# Antibody variants against ribosomal protein uL29

An arginine on a helix of the large ribosomal subunit protein uL29, from Buchnera aphidicola, marked this site: the starting antibody Fv met it with both nonpolar and acidic side chains. All structures and binding effects here were computed, and none was measured in an experiment.

Target sequence: MHNITQYDTSKQDLKKKLLELLQEQLNMRLQLASGKLKKTHIMKKIRKEIARIKTVLTDRINNT

Starting Fv: VH: QVELVQSGAEVKKPGESLKISCKGSGYTFADYGIGWVRQAPGKGLEWMGEIIPFDSDIEYSPSFQGQVTISADKSISTAYLQWSSLKASDTAMYYCARKITFLKPLDYWGQGTLVTVSS VL: DIALTQPASVSGSPGQSITISCTGTSSDVMEGNILSWYQQHPGKAPKLMIYEYSKRPSGVSNRFSGSKSGNTASLTISGLQAEDEADYYCSSLDIKRAIWVFGGGTKLTVL

Predicted starting complex, target first:
Amino acid sequence: MHNITQYDTSKQDLKKKLLELLQEQLNMRLQLASGKLKKTHIMKKIRKEIARIKTVLTDRINNT
Amino acid sequence: QVELVQSGAEVKKPGESLKISCKGSGYTFADYGIGWVRQAPGKGLEWMGEIIPFDSDIEYSPSFQGQVTISADKSISTAYLQWSSLKASDTAMYYCARKITFLKPLDYWGQGTLVTVSS
Amino acid sequence: DIALTQPASVSGSPGQSITISCTGTSSDVMEGNILSWYQQHPGKAPKLMIYEYSKRPSGVSNRFSGSKSGNTASLTISGLQAEDEADYYCSSLDIKRAIWVFGGGTKLTVL
């Protein structure tokens, strides 16, 4: 029997990943502002990852 | 449980093409990145690149850019590593491994695919 | 280019504690919480042992611990056992290039 809590756990895992990425995004923005971080490539990758997770979370909410 | 199963060992000659596979199960394949790691006989681990199957966003190590092609087919939960023309120096073990996010390490690894390239 | 330097080998006796070092060539490699450690037994795939310098994944023995001081990360194995004999790799993100790098590896010999 497939466990419905498995799906809910996956959604909670994605929410946790999103929170961690948002925290890391803030940290990297602070490093950019202080001059410690000079390149923006990493910021683009973080933004894309955040966008992917938000898209997946929206899709799963809408398909419940 | 998360599992990555790679295609079987290959024995090839220089100049031949090759595409090896990595099939993921026990999780939503498209949500997680897949990295490729090379290990030459008796040598250390080398990160080759990674793909995010959701949108086929690929990053290559500079050492491997133009040497291999990384791809994925999320409809069958499979990532690929491909050579158009193998060299003897491509003899190595090739691992695929899953990433939670871009900033996280490789948490689950496939069993490896041994590629032997010799005349 | 960013490199992670590890000793080629370390050894210890059963029951002892040993430490494996991983030193970055610049402070940029060691900033943040993105350094990890992998264990690889002969003929087997690597296994994640430590991430973010000191966190253990579920199922990894608390005999394994990680720490950071300056530009050096350390993996410590306490209560050394025969099955700990393996190769150990550190790995970190090169933030400037957004690529991952591995250290050269350390062979741990028990006895």

Binder residues carry the prefix H: (heavy) or L: (light), and target residues have none. Numbering is sequential along each chain.

That arginine, R52, lay against H:I52, H:F54, H:D55 and H:D57 of CDR-H2. CDR-H3 spanned the helical stretches K17 to E24 and I42 to E49, while CDR-L3 touched H41 and I42. Each mutant was built on, and compared with, the best design up to then, called the current lead.

## H:F102E

H:F102E was expected to leave binding about as it was. The phenylalanine, in CDR-H3, had rested on I42 and K45. The glutamate could not be placed reliably, so contacts did not explain the tie. The starting Fv remained the current lead.

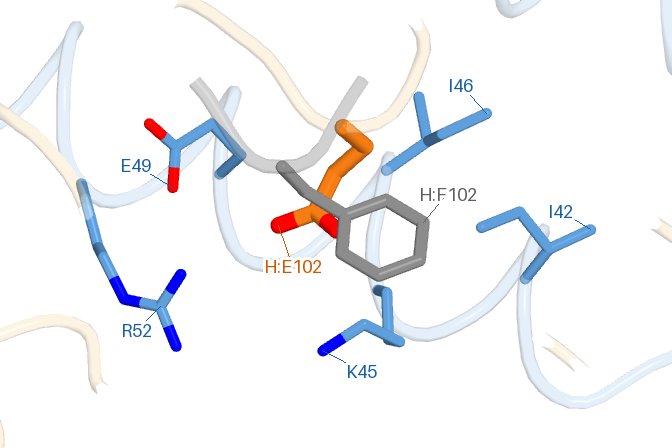
H:F102E near I42, K45, I46, E49 and R52, with the old side chain gray, the new one orange and target residues blue. These views use one predicted model apiece and draw its polar contacts as dashes; the description keeps to bonds found in a majority of the models.

## H:Y32E

H:Y32E was likely a setback for predicted binding. The CDR-H1 tyrosine had only grazed K17, and the glutamate's position was uncertain, leaving the cause unclear. Tyrosine stayed.

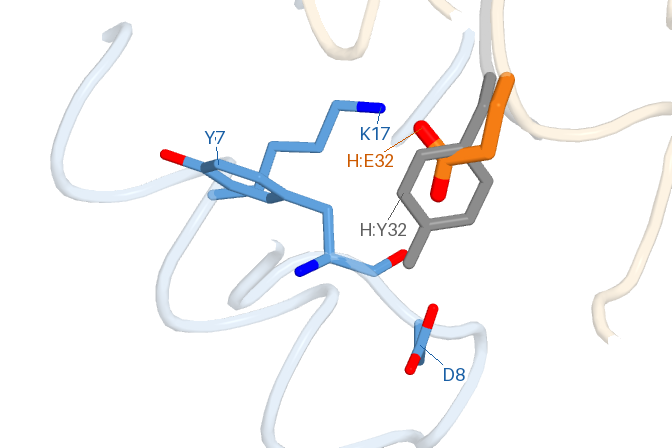
H:Y32E with target residues Y7, D8 and K17.

## H:F102V

The computed verdict on H:F102V was beneficial. Where phenylalanine had lain on I42 and K45, valine met K45 and I46 and made a backbone hydrogen bond to E49. Nearby, H:L103 gained I42 and H:T101 lost E49. A compact nonpolar side chain may have let the loop sit better against the helix. This mutant became the current lead.

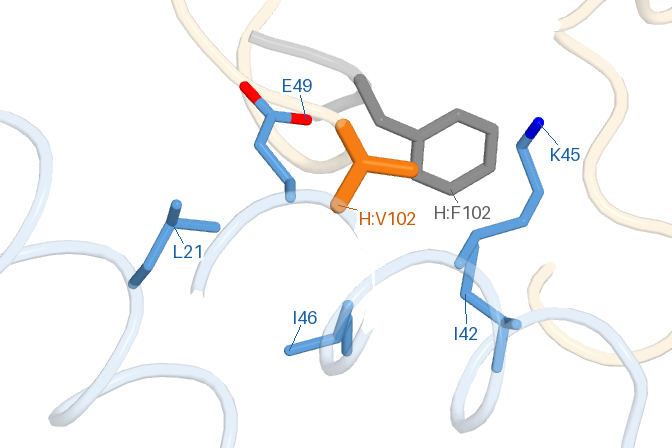
H:F102V among L21, I42, K45, I46 and E49.

## H:D31I

H:D31I was expected to improve binding. In the current lead, this CDR-H1 aspartate had touched L14 and made a backbone hydrogen bond to K17. Isoleucine nestled against L14, R52 and I53, a largely nonpolar patch that plausibly suited hydrocarbon better than a carboxylate. Among other shifts, H:T28 gained a hydrogen bond to R60 and H:D57 lost a salt bridge to K45. The edit was carried forward.

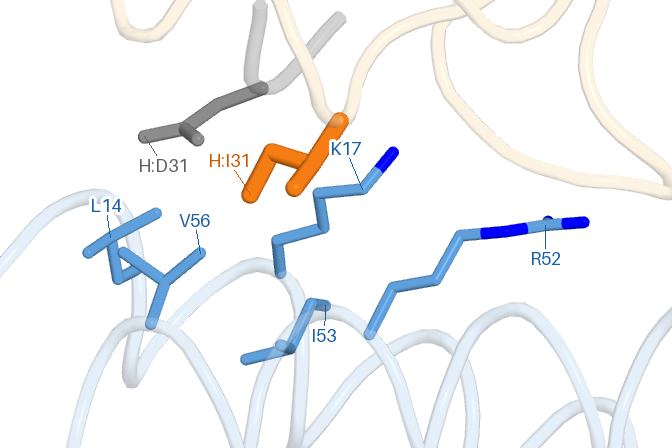
H:D31I beside L14, K17, R52, I53 and V56.

## H:G33W

H:G33W was likely a wash in the predictions. The CDR-H1 glycine had made no consistent contact, whereas tryptophan leaned on K45 and hydrogen-bonded to E49. H:I31 lost its contact with R52, which may have offset the gain. Glycine was retained.

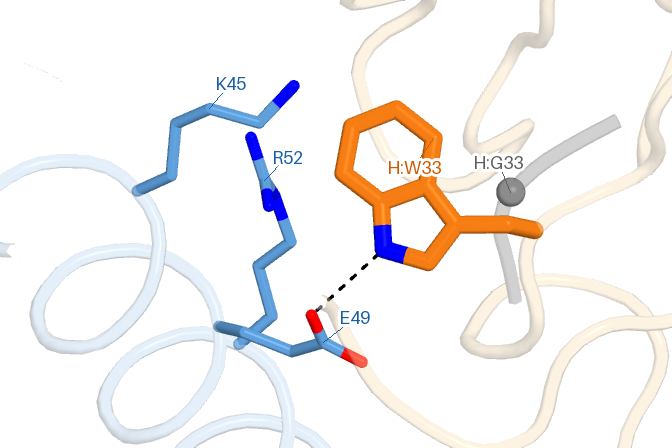
H:G33W with K45, E49 and R52.

## H:I31L

For H:I31L, the modelled verdict was inconsequential. Leucine covered L14, R52 and I53 as isoleucine had, and also reached V56. The patch seemed to accept either aliphatic shape, and the current lead kept isoleucine.

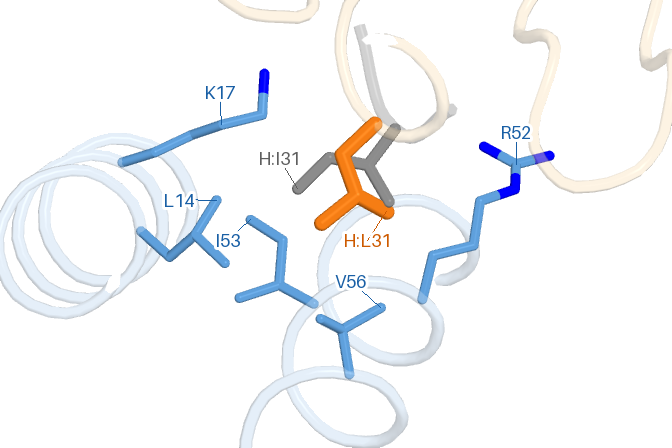
H:I31L beside L14, K17, R52, I53 and V56.

## H:F54W and L:G32Y

H:F54W with L:G32Y was expected to make little difference to binding. In CDR-H2, tryptophan stayed on R52 and traded T55 for V56. In CDR-L1, glycine had skimmed Q31, and tyrosine merely brushed Q31, K36 and L37. CDR-L3 gained contact with H41 and I42 while CDR-H1 lost it with R52 and R60, perhaps an even exchange. Neither edit was kept.

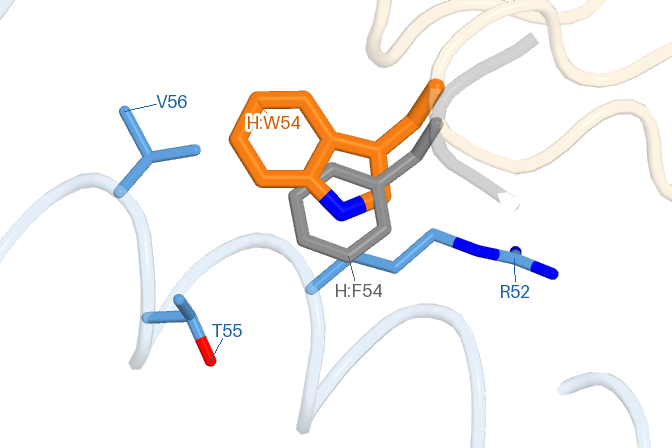
H:F54W with R52, T55 and V56.

## H:V102N and L:E31Q

H:V102N with L:E31Q was likely a step back in modelled binding. Valine had by now settled against I42, K45, I46 and E49, with a backbone hydrogen bond to E24. Asparagine hydrogen-bonded to E49 but gave up I46 and E24. In CDR-L1, glutamate and glutamine alike lay at the fringe near Q31. Placing an amide among nonpolar groups was the more plausible cost, though the edits were not separated. Both were dropped.

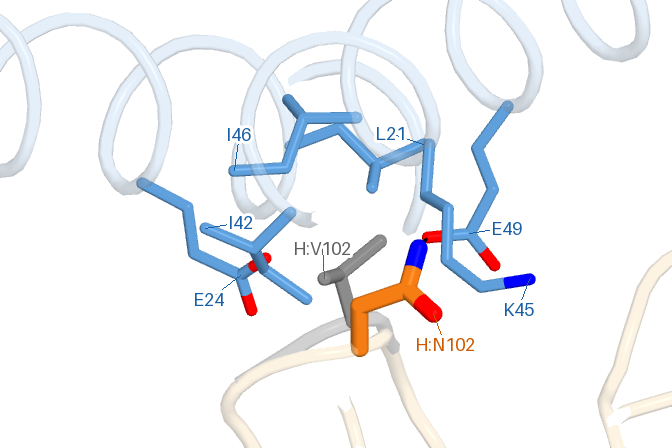
H:V102N among L21, E24, I42, K45, I46 and E49.

## H:T101K

The predicted verdict on H:T101K was detrimental. The CDR-H3 threonine had touched L21 and hydrogen-bonded to E24. Lysine lay along K17 and L21 and formed salt bridges with E20 and E24, but H:L103 lost its backbone hydrogen bond to E24. The long side chain may have disturbed the loop more than the charge pairing repaid. Threonine stayed.

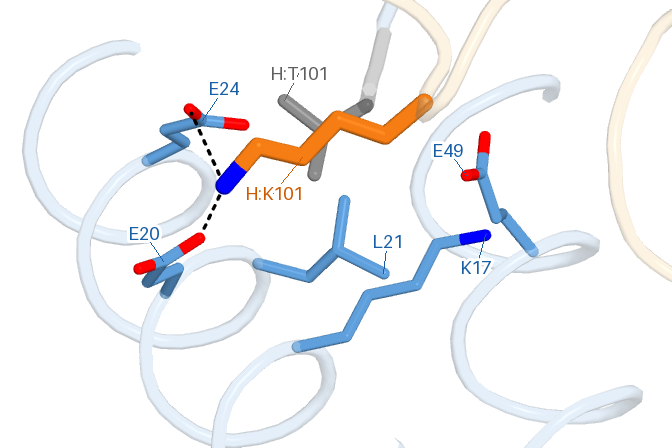
H:T101K with K17, E20, L21, E24 and E49.

## H:L103K and L:E31I

H:L103K with L:E31I was expected to weaken binding. The CDR-H3 leucine had covered E24, M28 and I42. Lysine lost I42 and the backbone hydrogen bond to E24, and neighbouring H:K104 lost its salt bridge to E24. L:I31 remained peripheral near Q31, like the glutamate before it. Charge beside M28 and I42 was therefore the likelier problem, though untested alone. The current lead was unchanged.

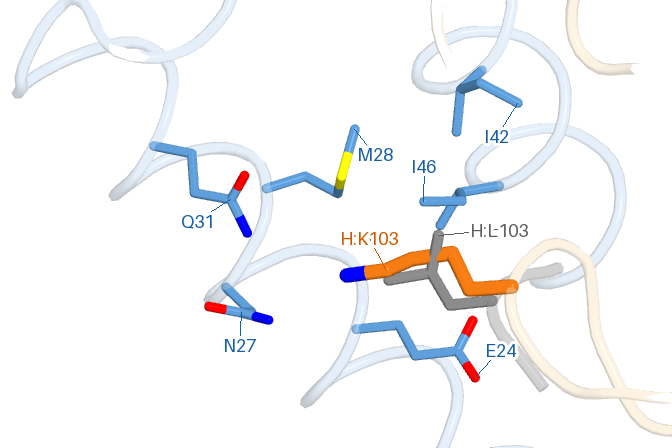
H:L103K near E24, N27, M28, Q31, I42 and I46.

## H:F54Y

H:F54Y was likely neutral for predicted binding. Tyrosine held on to R52 but no longer met T55. Every aromatic ring tried here lay against the arginine, suggesting that this contact mattered more than those around it. Phenylalanine was retained.

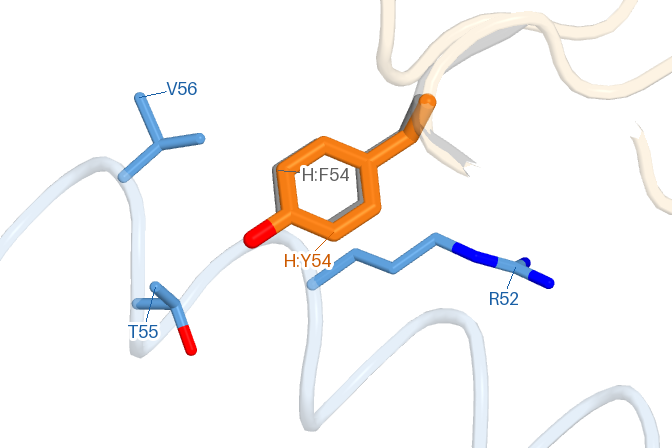
H:F54Y with R52, T55 and V56.

## H:V102N and L:L93M

H:V102N with L:L93M drew an unfavorable computed verdict. Asparagine kept K45 and made a backbone hydrogen bond to E49, but lost valine's contacts with E24, I42 and I46. In CDR-L3, methionine pressed on I42, which leucine had only skimmed, while L:I95 lost M28. Both mutants carrying H:N102 fared worse, which pointed to the asparagine without isolating it. Neither edit was kept.

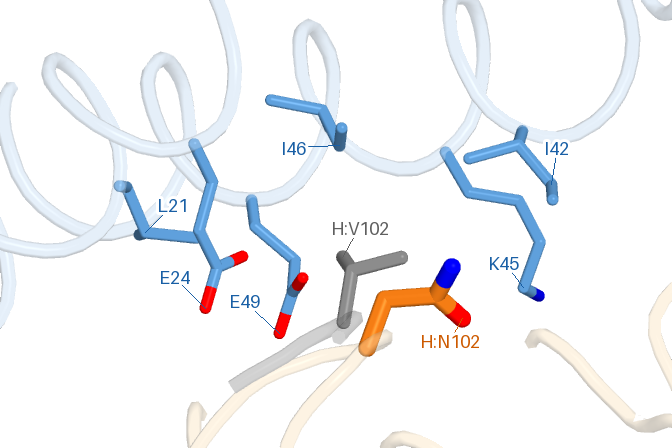
H:V102N with L21, E24, I42, K45, I46 and E49.

## H:I100Q and L:K96D

H:I100Q with L:K96D was expected to improve binding greatly. In CDR-H3, glutamine preserved isoleucine's backbone hydrogen bond to K17 and added packing and a hydrogen bond with E20. In CDR-L3, the lysine had found no lasting partner, whereas aspartate lay against K38 and K39 and hydrogen-bonded to their backbone. An acid plausibly suited this lysine-rich target loop better than another positive charge, but each edit's share was unknown. Both entered the current lead.

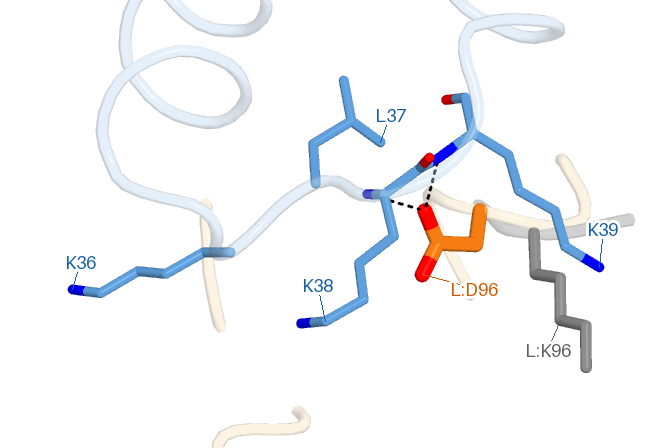
L:K96D beside K36, L37, K38 and K39.

## H:T101S and H:L103F

H:T101S with H:L103F was likely a setback in the predictions. Serine gave up threonine's packing on E20 and L21 and its hydrogen bond to E24, scarcely reaching the target. Phenylalanine kept leucine's packing partners and added I46, but lost the backbone hydrogen bond to E24. Either edit could have loosened CDR-H3, and both were dropped.

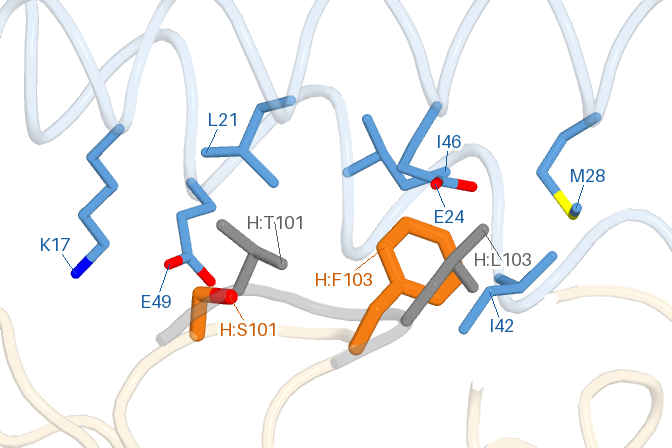
H:L103F and H:T101S among K17, L21, E24, M28, I42, I46 and E49.

## H:D57Y and H:L103N

For H:D57Y with H:L103N, the modelled verdict was detrimental. In CDR-H2, tyrosine replaced aspartate's salt bridges to K48 and R52 with packing against K45 and K48. Asparagine stayed on E24 but lost leucine's hold on M28 and I42. Charge pairing and nonpolar contact went together, so neither loss could be blamed alone. The current lead stood.

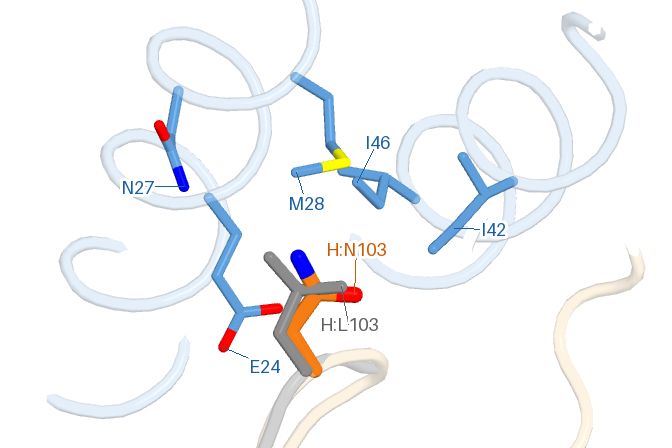
H:L103N near E24, N27, M28, I42 and I46.

## L:R97Y

L:R97Y was expected to leave binding much the same. The CDR-L3 arginine had only brushed H41, while tyrosine lay against K39 and hydrogen-bonded to it. The contacts did not reveal why this brought no advantage. Arginine stayed.

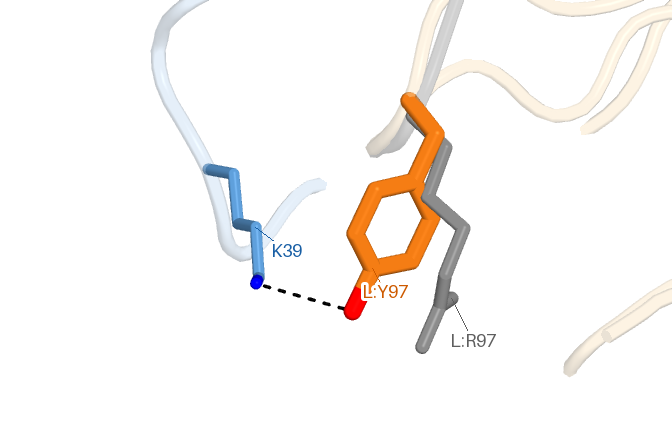
L:R97Y with target residue K39.

## The design with H:D31I, H:I100Q, H:F102V and L:K96D

The best design overall carried these four edits. It was predicted to bind far better than the start, and its interface was modelled with confidence.

Final Fv: VH: QVELVQSGAEVKKPGESLKISCKGSGYTFAIYGIGWVRQAPGKGLEWMGEIIPFDSDIEYSPSFQGQVTISADKSISTAYLQWSSLKASDTAMYYCARKQTVLKPLDYWGQGTLVTVSS VL: DIALTQPASVSGSPGQSITISCTGTSSDVMEGNILSWYQQHPGKAPKLMIYEYSKRPSGVSNRFSGSKSGNTASLTISGLQAEDEADYYCSSLDIDRAIWVFGGGTKLTVL

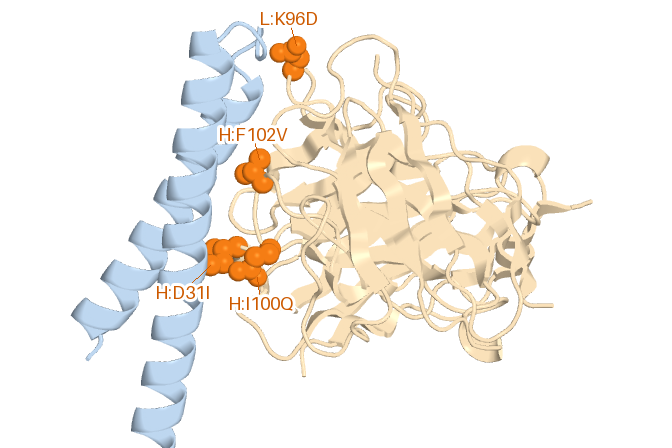
The whole final complex, with uL29 pale blue, the binder pale orange and side chains that differ from the start as orange spheres.

## What the predictions favored

At the centre, the predictions favored modestly sized CDR-H3 side chains: threonine at H:101 against L21 and E24, valine at H:102 against I42 and I46, and leucine at H:103 against M28 and I42, with backbone hydrogen bonds to E24. The patch at L14 and I53 preferred isoleucine or leucine to aspartate at H:31.

Around this core, the favored design met the basic K45, K48 and R52 with the acids H:E50, H:D55, H:D57 and H:E59, none of them tested alone. It also laid an aromatic ring on R52 from H:54, where the type of ring mattered little. The large predicted gain came jointly from glutamine at H:100, facing E20, and aspartate at L:96, facing K38 and K39.

The predictions argued against glutamate at H:32, lysine at H:101 and phenylalanine at H:102. On the weaker evidence of paired edits, they also disfavored serine at H:101, asparagine at H:102, polar or aromatic replacements at H:103, and tyrosine at H:57. Extra aromatic contact from H:33 or L:97 brought no predicted benefit, suggesting that matching local size and chemistry mattered more than simply touching more of the target.